Designing an antibody Fv against a Bacillota L,D-transpeptidase

A tryptophan, the first of an adjacent pair in a target loop, is the landmark of this site: both chains of the starting antibody gather around it. The target is an L,D-transpeptidase from Bacillota, and the sequence may cover just one domain.

Target: MGHISIDIPSRTLVFVYAGRTYGPYPVGLGKPSTPTPAGHWKVIEKDPNPWWEVLGSRWMGLDVPWGRYGIHGTNAPWSVGRYISNGCIRMYNHDVETIYPLVVLETPVDIVGSYPVSRYARIAR

Starting Fv: VH: QVQLVESGAEVKKPGSSVKVSCKASGGIFNNYAISWVRQAPGQGPEWMGGILVSEGGTKYAPKFQGRVTITADDFAGTVYMELSSLRSEDTAMYYCAKSESFTHPFILEVWGKGTTVTVSS VL: QSVLTQPPSVSAAPGQKVTISCSGSSSEFDGSPTSWYQQLPGTAPKLLIYDDKKRDSGIPDRFSGSKSGTSATLGITGLQTGDEADYYCGTLDKNKGDANVFGGGTKLTVL

In silico complex, binder last:
């Protein structure tokens, strides 16, 4: 019933459930060398208390067939809003805790858009 | 189908360090949660620490905190464990093991054959 | 020392049944699943049982697990000489200090 949309260029996540919009939330996404996978996915796994601190307070795994990707919290909140992960979608713990109870298995997750490209970025950095 | 192979046996002096590698094959390396477990002669296994390869997050058992460092090289498909300030009590068989669960590393479904580290003066 | 206590040894004849106990404090078992590993002489441990009673792929149904309170039990029926091994229970450290806490082990002898 609900659905999740993640926009790579803006690094935001929106969850729509029962006619209500949650977000946009800022998210951390993969580095360009280890990109967050664009596509039409779904939630296949939920963990309300993942053991690894790097996953923060919640884990929602996706059905990407070539790797282990998920929407999760973080122990590094400074990384939210940046292209810094190895491909997973990082949320502030409070934000993921807000949507987690409403997200069910099979919830669609659409990851759209392209990584920004700039001919000036190599030098300006 | 997943296979784990540790590097060869090592003999070390007290006070030195050892770095053991664990080469993974037969699966998607980014999916792995890898643990290091040691077993001294005549004793049970002892969990040392682990790494969540995709996110690079590590966690170490309190007994080894400060002496153990676990890293991964995605390009080589290899996890490393380095144990410093070696003592004779560190003489053991060292295993790498892949957990079944990505988010909880307590079910160790695939084990390497193990490698011996001997610490002698 | 280990907070999971196993008997040091058990023995029985081929075809018989044995049980191996694993006892711990409520902090190790309260909400934490248990696992069981078999270690044949000269080999790495092999997963038998996870989540208290689920058999790993390829493990025959003569191996069973159960858990009650602060105690877990591995049952082996129809003993074979090839079952002679060390057996270890494991569980998650509730304080998240360790990914796995192992018992001291039980040597099974098949006579």
């Amino acid at each position: 019933m609900g659905h999740i949309s993640i926009d790579i260029p803006s690094r935001t996540l929106v969850f729509v459930y029962a006619g209500r919009t949650y977000g946009p939330y800022p998210v951390g996404l993969g580095k360009p060398s280890t990109p967050t996978p664009a596509g039409h996915w779904k939630v296949i796994e939920k963990d309300p208390n993942p053991w690894w601190e790097v996953l923060g307070s919640r884990w929602m795994g996706l059905d990407v067939p070539w790797g282990r990707y998920g929407i999760h919290g973080t122990n590094a909140p400074w990384s939210v809003g940046r292209y810094i992960s190895n491909g997973c979608i990082r949320m502030y713990n409070h934000d993921v805790e807000t949507i987690y109870p409403l997200v069910v298995l099979e919830t669609p997750v659409d990851i759209v858009g392209s990584y920004p490209v700039s001919r000036y970025a190599r030098i300006a950095r | 189908q997943v296979q784990l192979v540790e590097s060869g046996a090592e003999v070390k002096k007290p006070g030195s360090s050892v770095k053991v590698s664990c080469k993974a094959s037969g699966g998607i390396f980014n999916n792995y949660a890898i643990s290091w477990v040691r077993q001294a002669p005549g004793q049970g296994p002892e969990w040392m620490g682990g790494i969540l390869v995709s996110e690079g997050g590590t966690k170490y058992a309190p007994k080894f905190q400060g002496r153990v460092t676990i890293t991964a090289d995605d390009f080589a498909g290899t996890v490393y464990m380095e144990l410093s300030s070696l003592r004779s009590e560190d003489t053991a068989m060292y295993y790498c093991a892949k957990s079944e669960s990505f988010t909880h590393p307590f079910i160790l479904e695939v084990w390497g054959k193990g490698t011996t580290v001997t610490v002698s003066s | 020392q280990s907070v999971l206590t196993q008997p040091p040894s058990v023995s029985a004849a081929p075809g018989q049944k044995v049980t191996i106990s694993c006892s711990g404090s409520s902090s190790e078992f309260d909400g934490s699943p248990t696992s069981w590993y078999q270690q044949l002489p000269g080999t790495a441990p092999k997963l038998l049982i996870y989540d208290d009673k689920k058999r790993d792929s390829g493990i025959p149904d003569r191996f069973s697990g159960s858990k009650s309170g602060t105690s877990a039990t591995l049952g082996i029926t129809g003993l074979q000489t090839g079952d002679e091994a060390d057996y270890y229970c494991g569980t998650l450290d509730k304080n998240k200090g360790d990914a796995n806490v192992f018992g001291g082990g039980t040597k099974l002898t098949v006579l």

That tryptophan is target W51. Numbering is sequential along each chain, with binder residues marked heavy or light. All structures and outcomes here are a model's predictions, plausible but untested by experiment. Each step edits the incumbent, the best design so far, and is judged against it. Because edits arrive together, no single one can claim an outcome.

1. Relative to the starting design, is heavy N31D/S54R/F106Y a tighter or a looser binder? Prediction: tighter. In CDR-H2, heavy S54 offers only a backbone hydrogen bond to target N86. Arginine keeps it and reaches further, lying against target Y69 and hydrogen bonding to both Y69 and the R68 backbone. That reach plausibly helps. In CDR-H1, heavy D31 retains the asparagine's contacts with target R68 and adds packing on G67. Heavy 106 makes no lasting contact either way. All three edits carry forward.

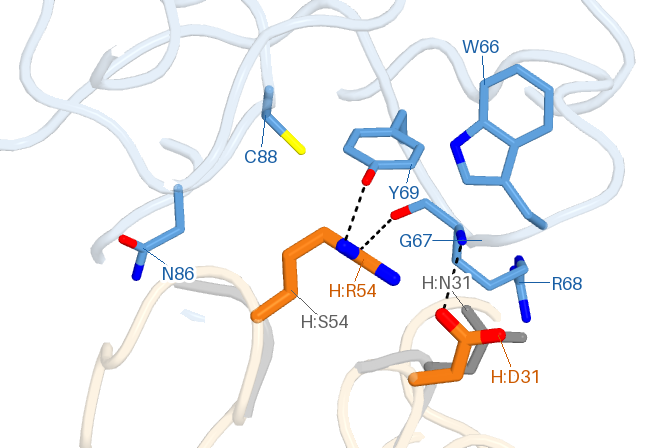
Heavy S54R and N31D near target G67, R68, Y69 and N86, with old side chains gray, new ones orange and target residues blue. Dashes in these pictures mark polar contacts in a single prediction; a bond that most other predictions lack is treated as absent in the text.

2. Which direction does binding move with heavy N30L/G56D/F102Y? Prediction: upward. In CDR-H3, heavy Y102 rests on target W59 and R68 as the phenylalanine did, leaves L55 and forms a backbone hydrogen bond to W52. Heavy 30 and 56 have no stable target contact before or after. Elsewhere, heavy I28 packs against target W66, and heavy E55 gains packing on target L55 and a hydrogen bond to H72, so the benefit may be indirect. This variant becomes the incumbent.

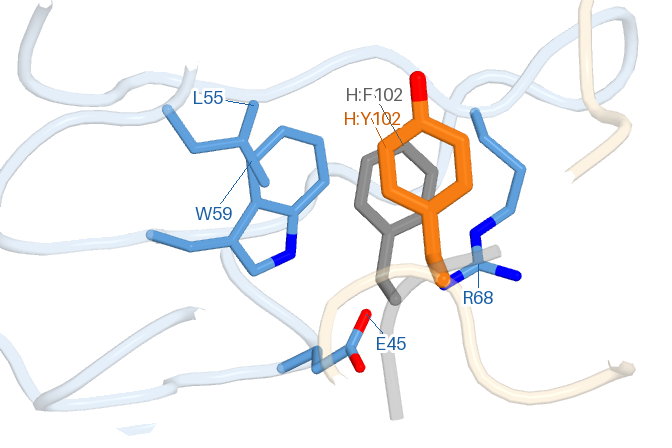
Heavy F102Y beside target L55, W59 and R68.

3. What's the likely effect of heavy A33W/R54D/T103N? Prediction: a large loss in binding. The model cannot place this variant reliably, so only the old contacts can guide us. Heavy A33 just grazes target W52, perhaps with little room for an indole. Heavy R54 bonds to target Y69, while heavy T103 in CDR-H3 bonds to target D47 and W51 and fits against P50, L55 and W59. Any of the three edits could be disruptive. The incumbent stays.

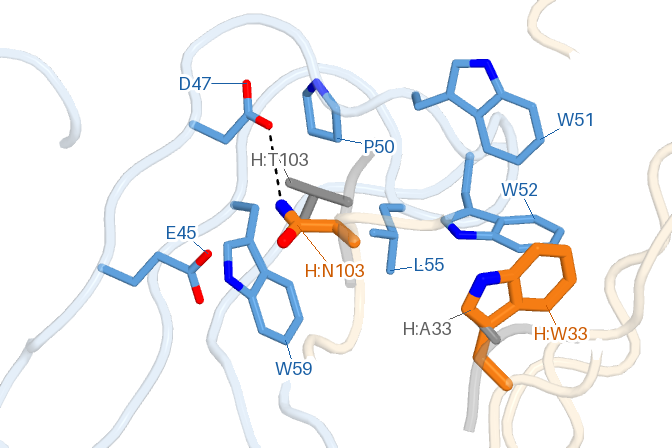
Heavy T103N and A33W with target D47, P50, W51, W52 and W59.

4. Would heavy I51V/L52F with light L92T help or hurt the interaction? Prediction: hurt. In CDR-H2, heavy F52 covers target W52 and L55 just as leucine does, and heavy 51 still only brushes W52. Light 92, in CDR-L3, loses its faint touch on target W51. Heavy E55 gives up its contacts with target L55 and H72, possibly nudged by the larger ring, though new contacts appear elsewhere. The edits are dropped.

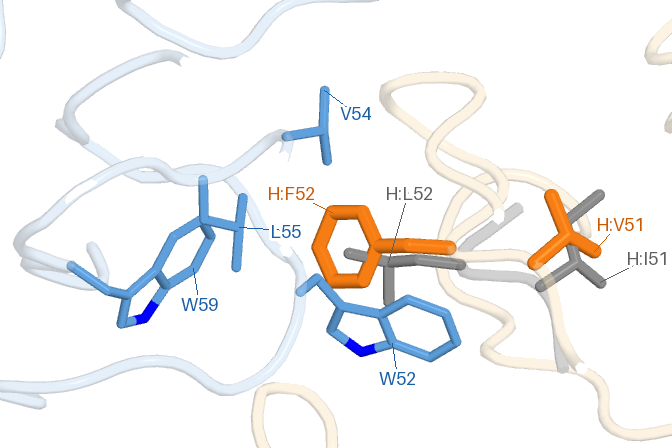
Heavy L52F and I51V near target W52, V54 and L55.

5. Does heavy E55L/H104Y/P105E bind more tightly or more loosely than the incumbent? Prediction: much more loosely. Heavy E55 forms a salt bridge with target R90 and a hydrogen bond to H72; leucine can pack here but can make neither. Heavy H104 bonds to target D47 and the N49 backbone and lies against P50 and W51, whereas tyrosine holds no steady contact. Heavy E105 still meets both target tryptophans, but heavy T103 loses its hydrogen bonds. Two polar anchoring regions seem to suffer at once, and nothing is kept.

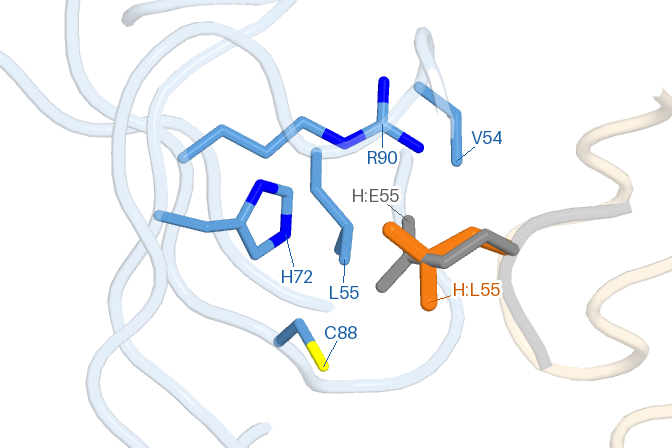
Heavy E55L facing target V54, L55, H72 and R90.

6. Which way does binding go with heavy D31L/G57L/T103V? Prediction: sharply downward. Valine resembles threonine in shape but lacks its hydroxyl. Heavy V103 keeps packing on target L55 and W59 while losing the bonds to D47 and the W51 backbone. Heavy L31 likewise packs without bonding to the target R68 backbone. Heavy L57 turns a glancing contact into packing on target W52 and V54, which apparently cannot compensate. The incumbent stands.

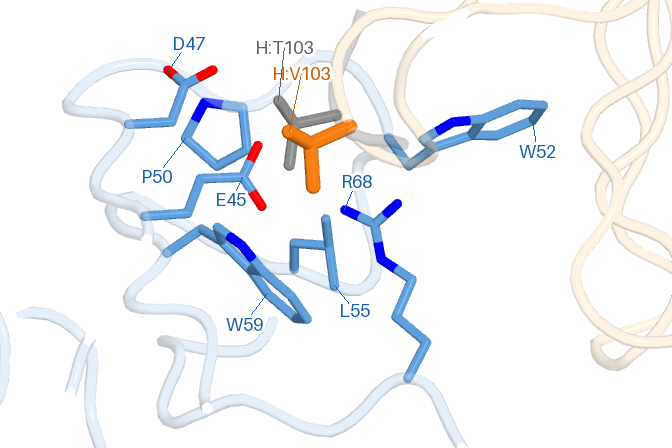
Heavy T103V among target D47, P50, L55 and W59.

7. What should we expect from heavy I28F/E55G/P105I? Prediction: a large loss in binding. Glycine strips heavy 55 of its salt bridge, hydrogen bond and packing, leaving a faint touch on target V54. Heavy F28, although larger than isoleucine, hardly reaches target W66. Heavy I105 keeps the proline's contacts with target W51 and W52, yet heavy H104 loses its bond to the target N49 backbone, hinting at a shifted loop. These edits are set aside.

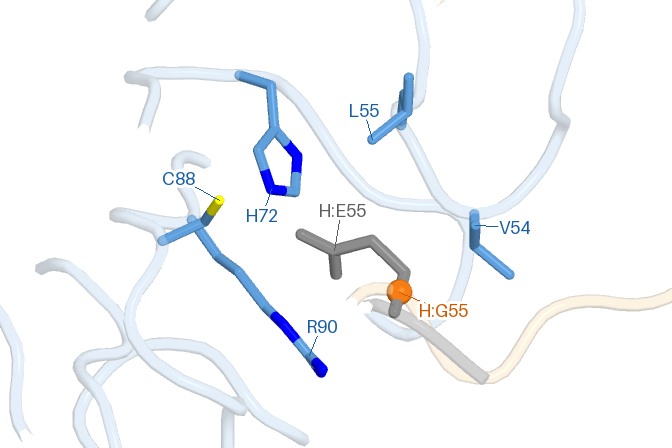
Heavy E55G near target V54, H72, C88 and R90.

8. Would heavy R54F/K59P/Y102F help or hurt? Prediction: hurt badly. Heavy F54 finds packing on target L55, W59, R68 and C88 but abandons Y69. Heavy P59 adds target W52 to the lysine's W51 contact, though proline may strain the backbone. Heavy F102 keeps the tyrosine's contacts and adds target E45. Meanwhile CDR-H1 loses its packing on target W66, G67 and R68, suggesting that the new contacts come at that loop's expense. The incumbent remains.

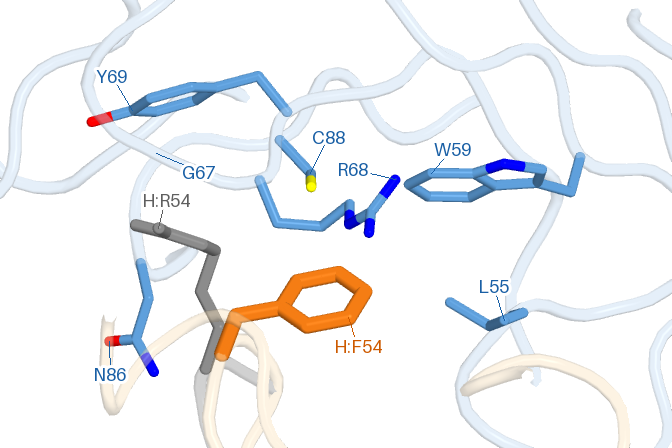
Heavy R54F with target L55, W59, R68, Y69 and C88.

9. Is heavy D31S/T58D/P105L a tighter or a looser binder? Prediction: far looser. The local changes are too modest to explain this well. Heavy S31 keeps the aspartate's contacts with target R68 and loses only G67, heavy 58 still skims target W52, and heavy L105 still packs on both tryptophans. Heavy E55 does lose target L55, H72 and C88, so the damage may be indirect. Nothing carries forward.

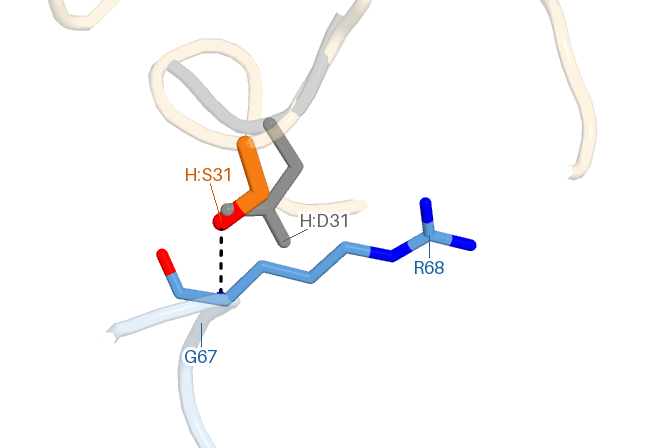
Heavy D31S beside target G67 and R68.

10. Where does binding move with heavy R54N/E100Q/T103R? Prediction: steeply downward. Heavy R103 forms salt bridges with target E45 and D47, but gives up the threonine's backbone bond to W51 and packing on P50 and L55. Its neighbor, heavy H104, loses both hydrogen bonds, so fit may matter more than charge pairing here. Heavy N54 bonds to the target R68 backbone but misses Y69, and heavy Q100 loses a marginal touch on R68. The incumbent holds.

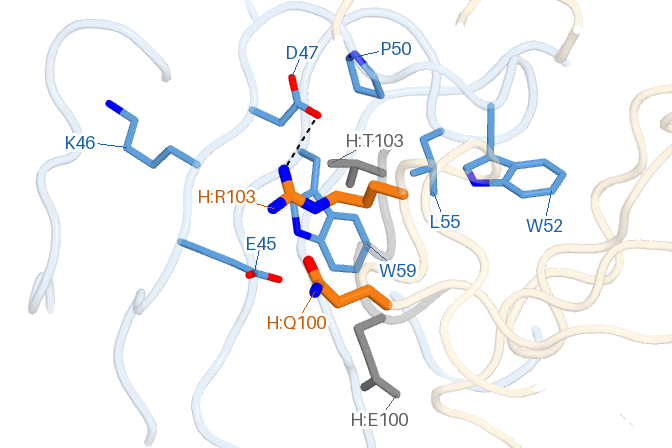
Heavy T103R and E100Q with target E45, D47, P50 and W59.

11. What's the likely effect of heavy G50T/L52M/Y102H? Prediction: a loss in binding. Heavy T50 packs on target W51 and W52, where glycine scarcely touches W52, and heavy M52 keeps the leucine's partners. The smaller ring of heavy H102 holds target W59 but trades R68 for packing on W52. Heavy T103 also switches from target D47 to E45, so CDR-H3 may sit less favorably. The edits are discarded.

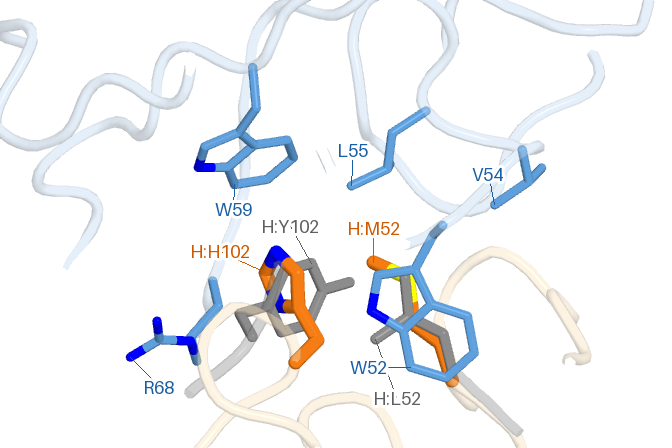
Heavy Y102H and L52M near target W52, L55, W59 and R68.

12. Does heavy L52I/G57S/T103V help or hurt the interaction? Prediction: it hurts. Heavy I52 keeps target W52 but loses L55, while heavy S57 settles against target V54. Heavy V103 again forfeits the threonine's hydrogen bonds, now presenting a nonpolar side chain to acidic target E45 and D47. Heavy H104 also releases D47. The light chain gains contacts with target W51, which may be why the loss is milder than in step 6. The incumbent is unchanged.

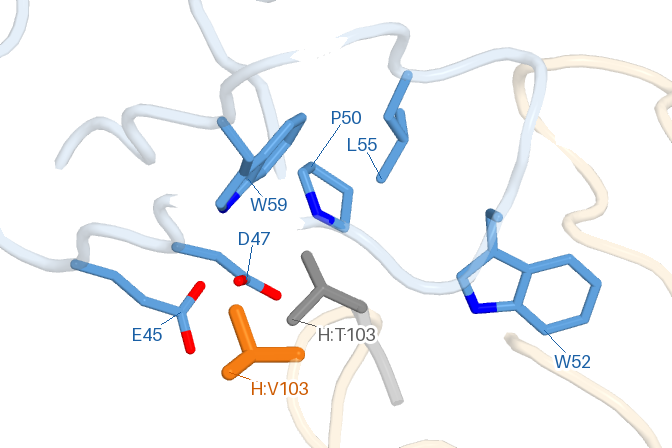
Heavy T103V beside target E45, D47 and W59.

13. Is heavy I28L/D31E/R54E tighter or looser than the incumbent? Prediction: much looser. The packing survives: heavy L28 on target W66, heavy E31 on target G67 and R68, and heavy E54 on target Y69 and N86. What disappears are the hydrogen bonds to Y69 and the R68 backbone, suggesting that polar geometry matters along this loop. The edits are not retained.

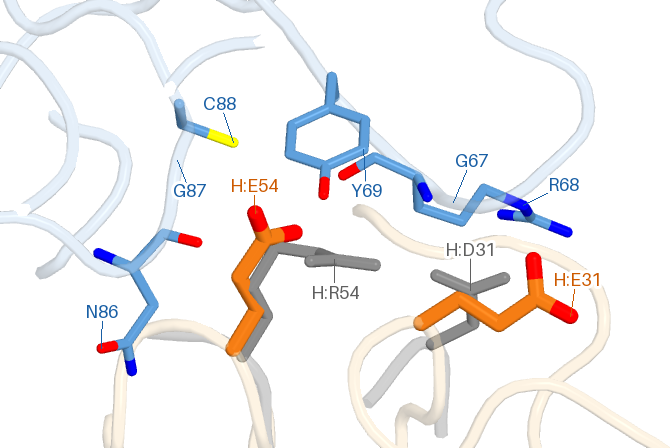
Heavy R54E and D31E along target G67, R68, Y69 and N86.

14. Which direction does binding take with heavy I51Y/R54L/K59F? Prediction: strongly downward. Heavy L54 packs on target R68, Y69 and C88, but its side chain cannot hydrogen bond as arginine does. Heavy F59 adds target W52 to its W51 contact, and heavy 51 remains peripheral. Light D98 loses its backbone bond to target W51. Again, extra hydrophobic contact seems a poor trade for hydrogen bonds, and the incumbent stays.

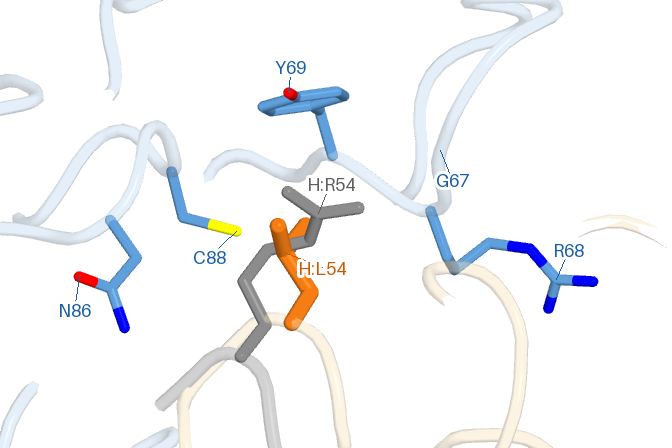
Heavy R54L near target R68, Y69, N86 and C88.

The best design overall comes from step 2 and carries heavy N30L/N31D/S54R/G56D/F102Y/F106Y. It is predicted to bind far better than the start, with a confidently modelled interface.

Final Fv: VH: QVQLVESGAEVKKPGSSVKVSCKASGGIFLDYAISWVRQAPGQGPEWMGGILVREDGTKYAPKFQGRVTITADDFAGTVYMELSSLRSEDTAMYYCAKSESYTHPYILEVWGKGTTVTVSS VL: QSVLTQPPSVSAAPGQKVTISCSGSSSEFDGSPTSWYQQLPGTAPKLLIYDDKKRDSGIPDRFSGSKSGTSATLGITGLQTGDEADYYCGTLDKNKGDANVFGGGTKLTVL

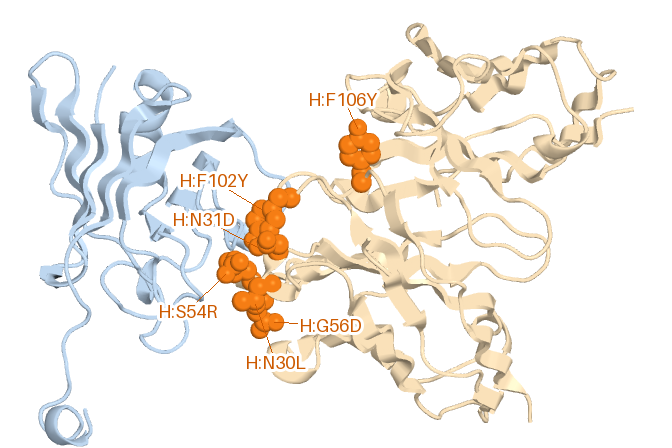
The final complex, with the target pale blue, the binder pale orange and side chains that differ from the start as orange spheres.

So what does this target want? Remembering that no edit is tested alone, the predictions favor a snug hydrophobic cradle for target W51 and W52, built from heavy W47, L52, K59 and P105 and joined by light D98. They favor small, hydroxyl-bearing heavy T103 and polar heavy H104 bonding to target D47, with tyrosine at heavy 102 spanning target W59 and R68.

Around that core, they favor acidic heavy E55 for target R90 and H72, the long hydrogen bond donor heavy R54 for target Y69, short polar heavy D31 for the target R68 backbone, and aliphatic heavy I28 for target W66.

They argue against exchanging these hydrogen bonds for hydrophobic bulk, or putting a long charged side chain at heavy 103. They also caution against replacing heavy L52 or P105: every variant that does so is predicted to bind less well, even when the substitute touches the same target residues.